# Side-chain swaps in an antibody Fv against a Rhodospirillales membrane protein

The surface covered by the Fv spanned helices, strands and loops of a Rhodospirillales membrane protein, possibly a single domain of it, and mixed arginines with nonpolar patches. All complexes were modelled, and every binding outcome was a prediction drawn from them.

Target: MQWTWDDTKDRRNRAKHGLPLSMGEVGLNDPLAISVPDPHPDGDRWISICAVGGRTVVVVHTWPDDGDREEAVGRIISVRPATSHERKRYEDGG

Starting Fv: VH: QVQLQESGAEVMKPGASVKISCKATGYSIADDIMEWVKQRPGHGLEWIGEIYVDDGKTYYNEKFKGKATFTADTSSNTAYMQLSSLTSEDSAVYYCARNNYPLLYWGQGTTLTVSS VL: DIELTQSPATLSVTPGDSVSLSCRASQSIHSLLHWYQQKSHESPRLLIKYANDLESGIPSRFSGSGSGTDFTLSINSVETEDFGMYFCQQVYNFPFTFGGGTKLEIK

The predicted pose of the binder on its target:
Amino acid sequence: MQWTWDDTKDRRNRAKHGLPLSMGEVGLNDPLAISVPDPHPDGDRWISICAVGGRTVVVVHTWPDDGDREEAVGRIISVRPATSHERKRYEDGG
Amino acid sequence: QVQLQESGAEVMKPGASVKISCKATGYSIADDIMEWVKQRPGHGLEWIGEIYVDDGKTYYNEKFKGKATFTADTSSNTAYMQLSSLTSEDSAVYYCARNNYPLLYWGQGTTLTVSS
Amino acid sequence: DIELTQSPATLSVTPGDSVSLSCRASQSIHSLLHWYQQKSHESPRLLIKYANDLESGIPSRFSGSGSGTDFTLSINSVETEDFGMYFCQQVYNFPFTFGGGTKLEIK
């Protein structure tokens, strides 16, 4: 799985959440990440609670369908710090 | 408007303990992480650790486990660091810093001198 | 612990010169690096976050670049107020270590 993102969205995410989207790439390699589908009707979005170093972040991203190969490409849409509740959820499920 | 005011300079004897305070104004510490940093001439800046004020969870640099203890009091909007069993190696300037990704606001520093 | 090596240890320059300060990490930290300025008898001041994101209120003569292990802070046309210490910090993994610093001083 390869990850990409839009430079304009990266600038926006840094301004809004204080984090670079590249942090989401690091987080999505966490084998203990907790991923759930986004409830929106548009389809292929996921919300993942991940660890990056000693920090917990929430990454919104696409996830290509199961027929995909190692060259499959997902998109990172946003990265934000986890809330205390989300951090505890990650720690309990990990 | 955000300010972190640390307690004043301290002169202590070896073996004593000291508690440094870091009072925040202009925001509530309850939803943030407070970090602590040590600075000695010739040793640069050393990360001591941090406290998640909302649930009191702490993370320490291994070098400071057993030396530093973090607490916070949301009712007074103040974070604390206690340093125990002081030696001359503990003589330094100590900073608190608000971690709102990244360390944007720093206290003015507390100078600790440990001498006999 | 992730080691950050800053070079040079000291830069002696005349106001108006442009300079570059280096920070190298002992392993990849992606873009998870901050730059701080510290003037004599003051607390550190954030300049650049996440390698290249200029903090609000910092003059545009400051810029940051790099990813992975090699990072650069650039100052175009140094002003007298820029003299002091510059530190990098990695925020990839605990402990969040700092570099040893570069002193920018007047020639």
């Amino acid at each position: 799985m390869q990850w990409t993102w839009d430079d304009t969205k990266d600038r926006r995410n840094r301004a809004k959440h204080g984090l670079p989207l590249s942090m989401g790439e690091v987080g999505l390699n966490d084998p203990l990440a907790i991923s759930v589908p986004d409830p929106h009707p548009d389809g292929d979005r996921w919300i993942s609670i991940c660890a990056v170093g000693g920090r917990t972040v929430v990454v919104v991203h696409t996830w290509p369908d199961d027929g995909d190969r190692e060259e499959a490409v997902g998109r990172i849409i946003s990265v934000r710090p986890a809330t205390s509740h989300e951090r505890k959820r990650y720690e309990d499920g990990g | 408007q955000v300010q972190l005011q640390e307690s004043g300079a301290e002169v202590m004897k070896p073996g004593a303990s000291v508690k440094i305070s870091c009072k925040a104004t202009g925001y509530s510490i309850a939803d943030d992480i407070m970090e602590w940093v040590k600075q000695r001439p010739g040793h640069g800046l050393e990360w001591i650790g941090e406290i998640y004020v909302d649930d009191g969870k702490t993370y320490y640099n291994e070098k400071f486990k057993g030396k530093a203890t973090f607490t916070a009091d949301t009712s007074s909007n103040t974070a604390y660091m206690q340093l125990s069993s002081l030696t001359s190696e503990d003589s330094a300037v100590y900073y608190c810093a608000r971690n709102n990704y990244p360390l944007l606001y720093w206290g003015q520093g507390t100078t600790l001198t440990v001498s006999s | 612990d992730i080691e950050l090596t800053q070079s040079p240890a000291t830069l002696s320059v005349t106001p108006g010169d442009s300079v570059s300060l280096s920070c190298r990490a002992s392993q990849s930290i992606h873009s998870l690096l901050h730059w701080y300025q510290q003037k004599s008898h003051e607390s550190p001041r954030l300049l650049i976050k996440y390698a290249n994101d200029l903090e609000s209120g910092i003059p545009s003569r400051f810029s940051g670049s790099g990813s992975g292990t090699d990072f650069t802070l650039s100052i175009n046309s140094v002003e007298t107020e820029d003299f002091g210490m510059y530190f990098c910090q990695q925020v990839y993994n605990f402990p969040f270590t700092f570099g040893g610093g570069t002193k920018l001083e007047i020639k």

Numbering was sequential along each chain. Binder residues are labelled heavy or light, and unlabelled residues belong to the target. Each design was built on and compared with the reference, the best design up to that point.

## Design 1: light Y50->I/Y92->R/F96->L

Light Y50 in CDR-L2 lay against L19 and P20 and made a backbone hydrogen bond with R14. In CDR-L3, light Y92 touched V26 and light F96 touched R55. Here the swaps sharply lowered predicted binding. No reliable pose emerged, so the cause was uncertain, although losing the rings may have stripped away packing surface.

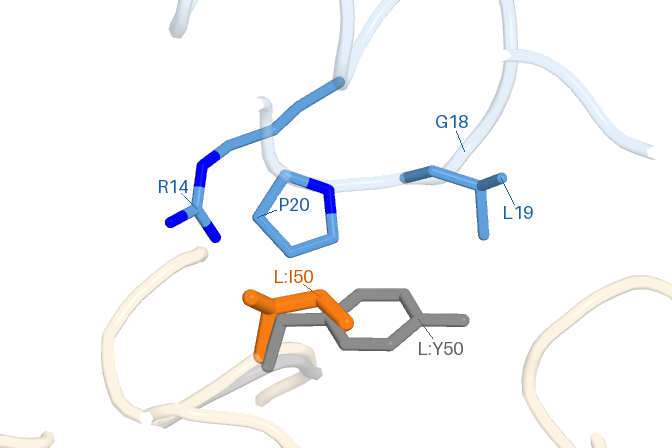
Light Y50->I overlaid on the earlier pose near R14, G18, L19 and P20, with the old side chain gray, the new one orange and target residues blue. Here and below, any dashes link polar atoms that lie close in one sampled model; only those that persist from model to model count as bonds in the text.

## Design 2: light S31->F/L32->F/N52->D

In CDR-L1, light S31 grazed S22 and light L32 rested on M23, while light N52 hydrogen-bonded to R14. The swaps likely made the Fv a far looser binder than the reference. The model could not place it dependably. Crowding at light 31 or loss of the asparagine's bond were possible causes.

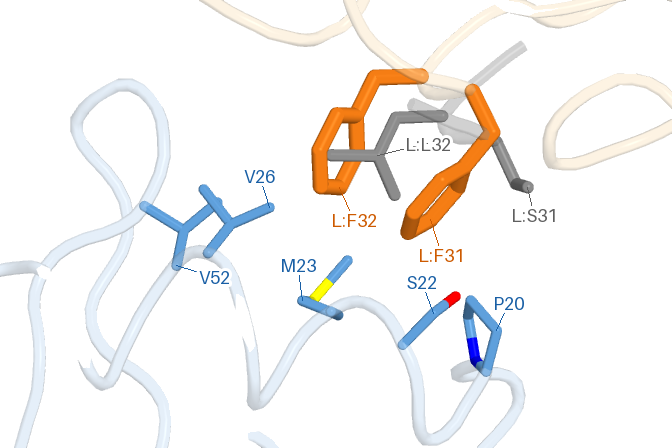
Light S31->F/L32->F with P20, S22, M23, V26 and V52.

## Design 3: heavy D55->Y/light S31->Y/L32->Y

Heavy D55 in CDR-H2 formed a salt bridge with R87, and light S31 and L32 faced S22 and M23. Were the Fv to take on these tyrosines, a large loss of binding would be expected. The pose was again unresolved. Like design 2, this one put a ring at light 31, suggesting limited room there.

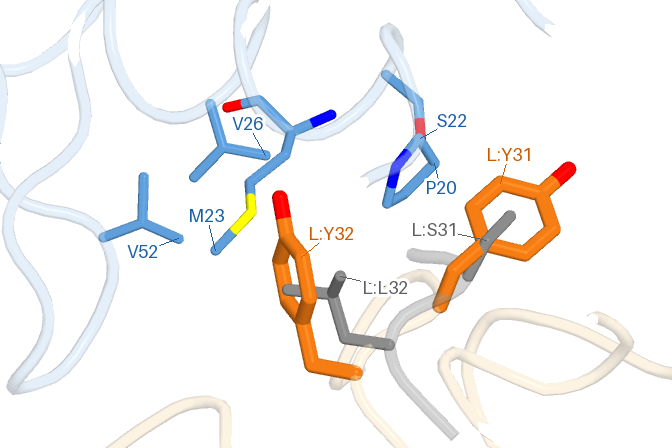
Light S31->Y/L32->Y with P20, S22, M23, V26 and V52.

## Design 4: heavy Y59->M/Y101->R/light N52->K

Heavy Y59 brushed E91, heavy Y101 in CDR-H3 packed against L19, R55 and P81, and light N52 bonded to R14. The computed verdict was that binding worsened. Heavy M59 made no lasting contact, heavy R101 retained only L19, and light K52 sat near R14. Added positive charge probably suited this arginine-rich surface poorly, despite new bonds from light D53 to R14 and light Y92 to G53.

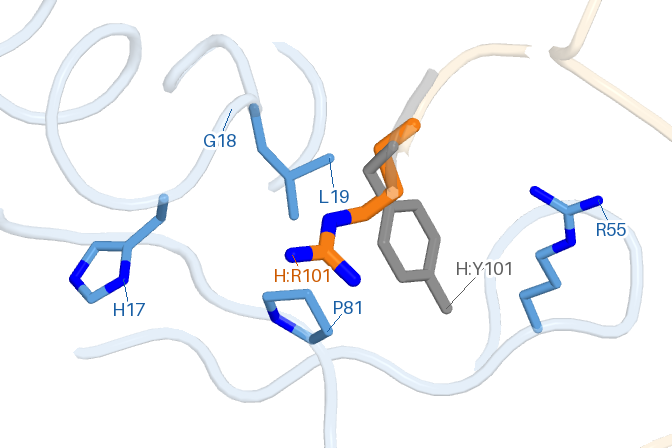
Heavy Y101->R with H17, G18, L19, R55 and P81.

## Design 5: heavy Y101->F/light S31->D/Y92->L

Heavy Y101 covered L19, R55 and P81, light S31 skimmed S22, and light Y92 lay on V26. The predicted outcome was a more stable complex, and this design became the reference. Heavy F101 and light L92 preserved the packing, while light D31 gained a salt bridge with R14 and a hydrogen bond to S22. Those bonds offered the likeliest explanation, though no swap was tested alone.

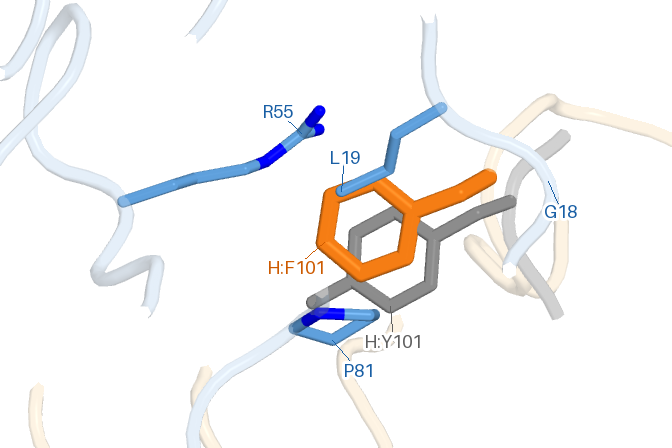
Heavy Y101->F with G18, L19, R55 and P81.

## Design 6: heavy E35->W/light D31->I/N52->E

Heavy E35 in CDR-H1 paired with R55, light D31 held R14 and S22, and light N52 also bound R14. With these swaps, binding was likely to be poorer. Heavy W35 and light E52 scarcely reached their arginines, and light I31 leaned on P20 instead. That packing, and a new contact between heavy P102 and G18, apparently could not replace the polar bonds.

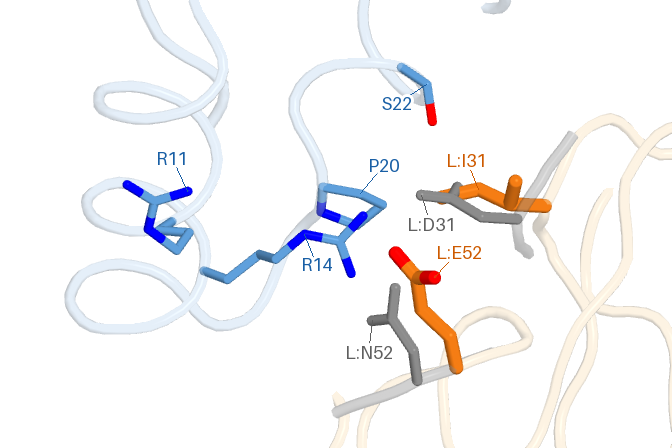
Light D31->I/N52->E with R11, R14, P20 and S22.

## Design 7: heavy N99->T

Heavy N99 in CDR-H3 made only glancing contact with R55. Here the swap kept predicted binding steady, and it was not retained. Threonine was equally peripheral, and light D31 picked up some packing on P20. A small neutral side chain seemed to contribute little at heavy 99.

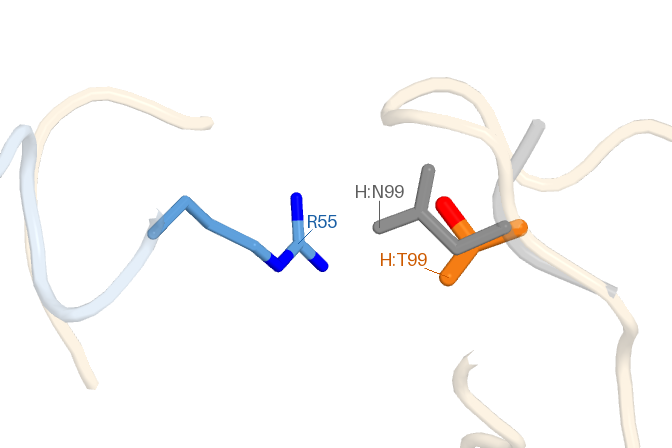
Heavy N99->T with R55.

## Design 8: heavy E50->Q/light D31->I/L92->V

Heavy E50 in CDR-H2 formed a salt bridge with R55, light D31 bound R14 and S22, and light L92 touched V26. These swaps likely made a looser binder than the reference. Heavy Q50 merely brushed G54, light I31 rested on P20, and light V92 traded V26 for a backbone hydrogen bond with G53. As in design 6, removing acids from both R14 and R55 was the probable cost.

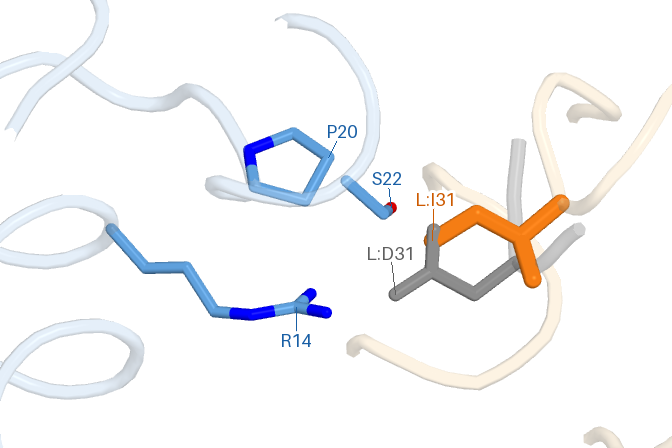
Light D31->I with R14, P20 and S22.

## Design 9: heavy D54->Q

Heavy D54 in CDR-H2 was paired with R87. Were glutamine to replace it, the model indicated essentially no change in binding, so the reference stood. Heavy Q54 hydrogen-bonded to S84 instead. The salt bridge appeared dispensable, perhaps because heavy D55 also served R87.

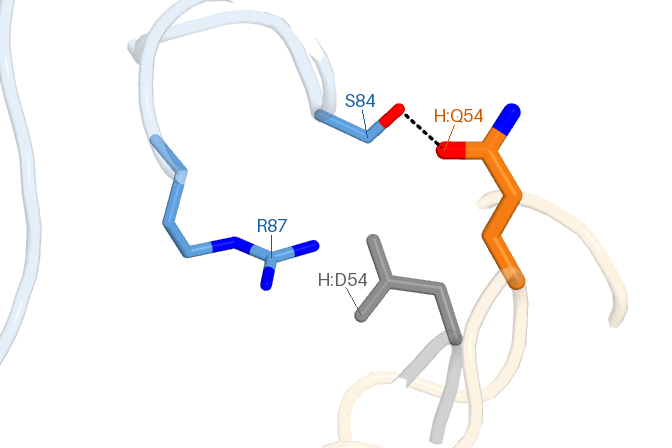
Heavy D54->Q with S84 and R87.

## Design 10: heavy N99->D/light D53->E/F94->H

Heavy N99 and light D53 lightly touched R55 and R14, respectively, and light F94 covered G53 and G54. The computed verdict was steady binding, leaving the reference in place. Each new acid formed a salt bridge with its arginine, and light H94 kept the packing while bonding to the G53 backbone. These additions may have offered little because both arginines already had acidic partners.

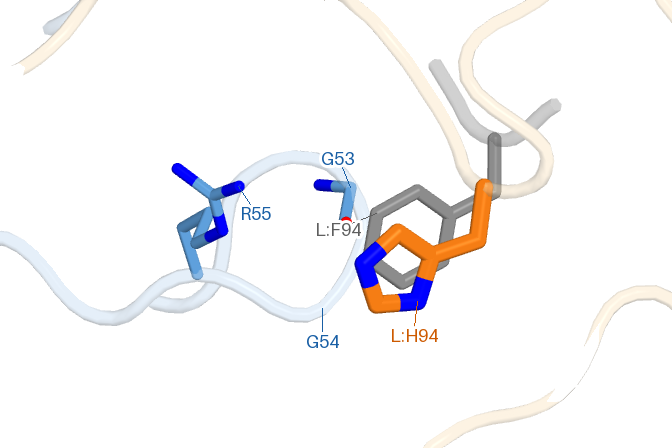
Light F94->H with G53, G54 and R55.

## Design 11: heavy Y52->D/D55->Q/F101->V

Heavy Y52 lay against R87. Heavy D55 paired with R87, touched K88 and sat near the like-charged E91, while heavy F101 covered L19, R55 and P81. The predicted outcome was a greatly destabilized complex. Heavy D52 lost contact, heavy Q55 only packed against R87, and heavy V101 hardly reached L19. Valine was probably too short to span the patch, although the CDR-H2 losses could also have contributed.

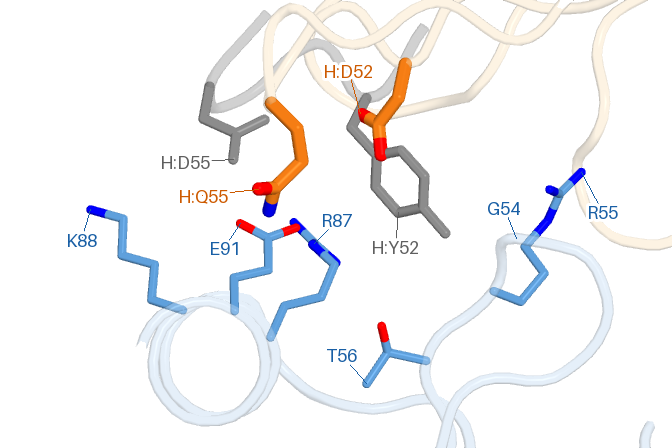
Heavy Y52->D/D55->Q with G54, R55, T56, R87, K88 and E91.

## Design 12: heavy F101->G/light N52->D/L92->Y

Heavy F101 sat on L19, R55 and P81, light N52 bonded to R14, and light L92 met V26. With these swaps, binding was likely to be much poorer. Heavy G101 only skimmed the patch, light D52 lost contact, and light D31 lost its bridge to R14. Light Y92 kept V26 and bonded to the G53 backbone. The missing ring and weakened hold on R14 presumably outweighed new bonds from heavy D55 to K88 and heavy N99 to R55.

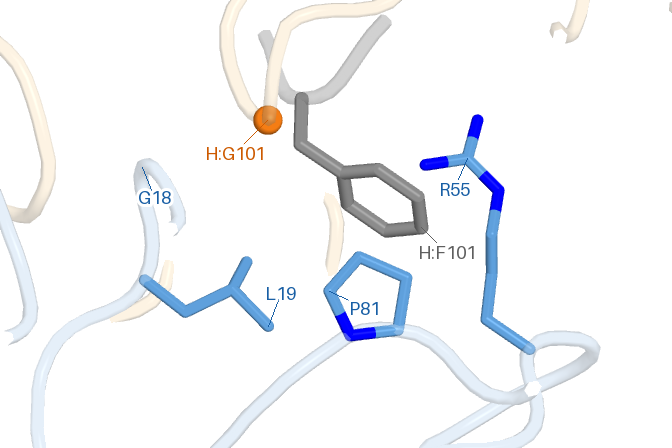
Heavy F101->G with G18, L19, R55 and P81.

## Design 13: light L32->F

Light L32 packed against P20 and M23. Here phenylalanine left predicted binding level, and it was not kept. The ring additionally reached S22 and V26, but wider contact brought no evident benefit. Its tolerance suggested that the other swaps had driven the loss in design 2.

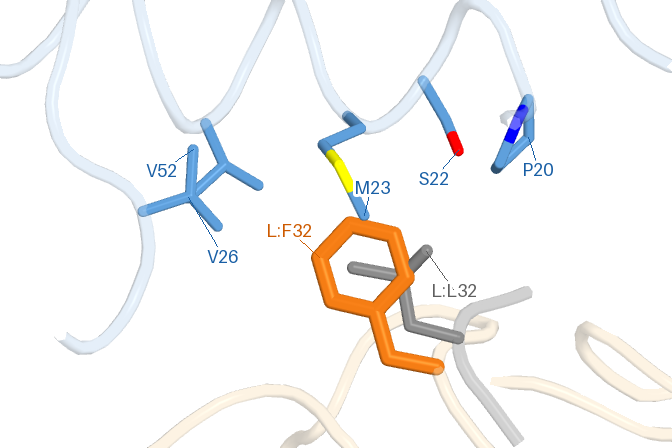
Light L32->F with P20, S22, M23, V26 and V52.

## Design 14: heavy D55->V/light D31->S/Y50->W

Heavy D55 engaged R87 and K88, light D31 bound R14 and S22, and light Y50 covered L19 and P20 while bonding to the G18 backbone. The swaps likely yielded a looser binder than the reference. Light W50 kept those contacts and added R14 and M23, but heavy V55 disengaged and light S31 only grazed its partners. The lost salt bridges were the more plausible cause.

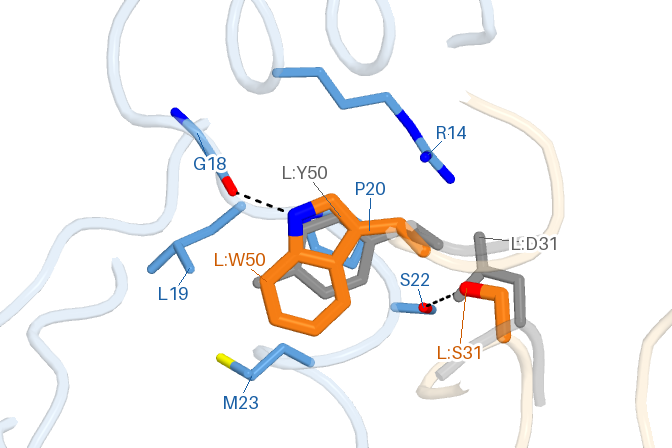
Light D31->S/Y50->W with R14, G18, L19, P20, S22 and M23.

## Design 15: heavy P102->I

Heavy P102 in CDR-H3 had no persistent target contact. Were isoleucine to replace it, an improvement in binding would be expected, and this design became the reference. Heavy I102 brushed A15, K16, H17 and G18, and heavy D55 gained packing on S84. Such faint contacts hardly explained the gain, and removing proline may have relaxed the loop.

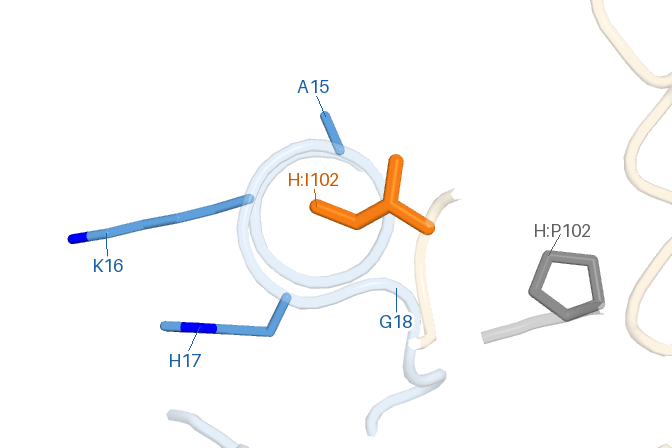
Heavy P102->I with A15, K16, H17 and G18, the old binder overlaid on the new pose.

## Design 16: heavy D54->W/Y59->E/I102->Y

Heavy D54 paired with R87, heavy Y59 hydrogen-bonded to E91, and heavy I102 skirted A15 through G18. The computed verdict was improved binding, making this the reference. Heavy W54 packed against R87 and E91 and hydrogen-bonded to the latter, heavy Y102 settled on G18 and L19, and heavy E59 lost contact. Heavy D31 took over the R87 salt bridge as heavy Y52 and D55 let go, and heavy I33 met R55. The new rings probably buried more surface, but their contributions were not separated.

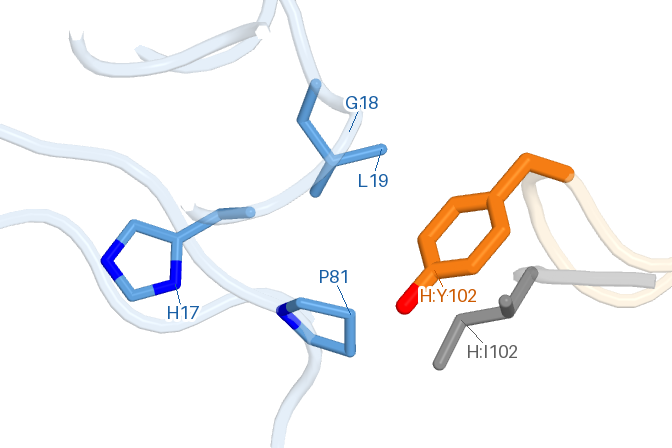
Heavy I102->Y with H17, G18, L19 and P81, the old binder overlaid on the new pose.

## Design 17: heavy D55->T/Y102->I/light L32->F

Heavy D55 sat near the like-charged E91, heavy Y102 covered G18 and L19, and light L32 touched M23. The predicted outcome left the complex about as stable, so the reference stood. Heavy T55 removed the charge clash, heavy I102 added P81, and light F32 added V26 and V52. Heavy F101 shifted to V52 from L19, V57 and P81, possibly offsetting those gains.

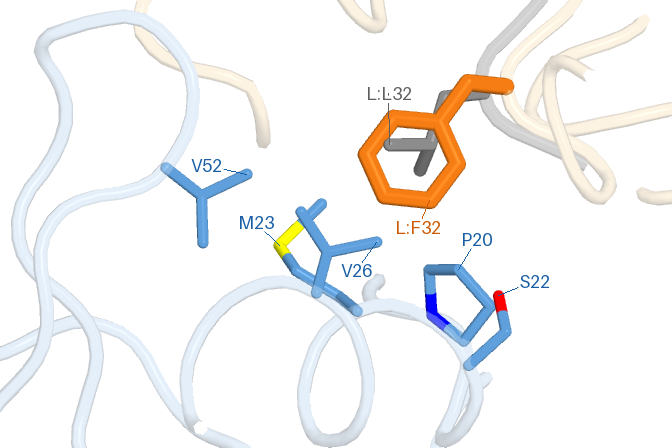
Light L32->F with P20, S22, M23, V26 and V52.

## Final design and target preferences

Design 16 was the best overall, with a confidently modelled interface and far better predicted binding than the start. It carried heavy D54->W/Y59->E/Y101->F/P102->Y and light S31->D/Y92->L.

Final Fv: VH: QVQLQESGAEVMKPGASVKISCKATGYSIADDIMEWVKQRPGHGLEWIGEIYVWDGKTEYNEKFKGKATFTADTSSNTAYMQLSSLTSEDSAVYYCARNNFYLLYWGQGTTLTVSS VL: DIELTQSPATLSVTPGDSVSLSCRASQSIHDLLHWYQQKSHESPRLLIKYANDLESGIPSRFSGSGSGTDFTLSINSVETEDFGMYFCQQVLNFPFTFGGGTKLEIK

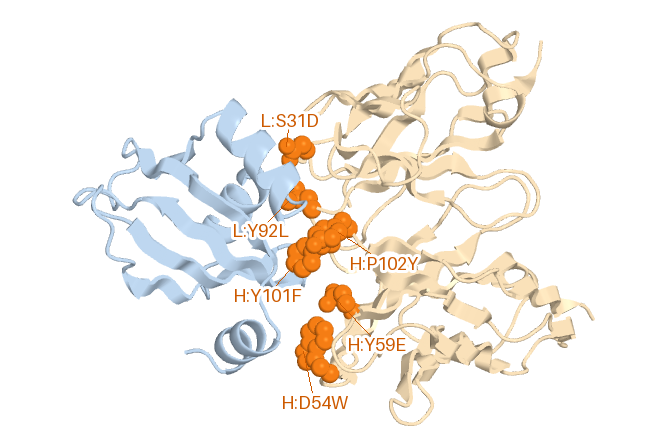
The final complex, with the target pale blue, the binder pale orange and side chains differing from the start as orange spheres.

The predictions favored acidic partners for the target's arginines: heavy E35 and E50 for R55, light D31 for R14 with support from light N52 and D53, and heavy D31 for R87. They also favored an aromatic ring at heavy 101 over L19, R55 and P81, and isoleucine or tyrosine in place of proline at heavy 102. The best design placed tryptophan at heavy 54 against R87 and E91, kept light Y50 over L19 and P20, and met M23 and V26 with leucines at light 32 and 92.

Extra acids or a larger side chain at light 32 brought no predicted advantage. Although the evidence came from combined swaps, the predictions argued against small or basic residues at heavy 101, bulky or nonpolar ones at light 31, charged replacements for light N52, and removal of the acids holding R14 and R55.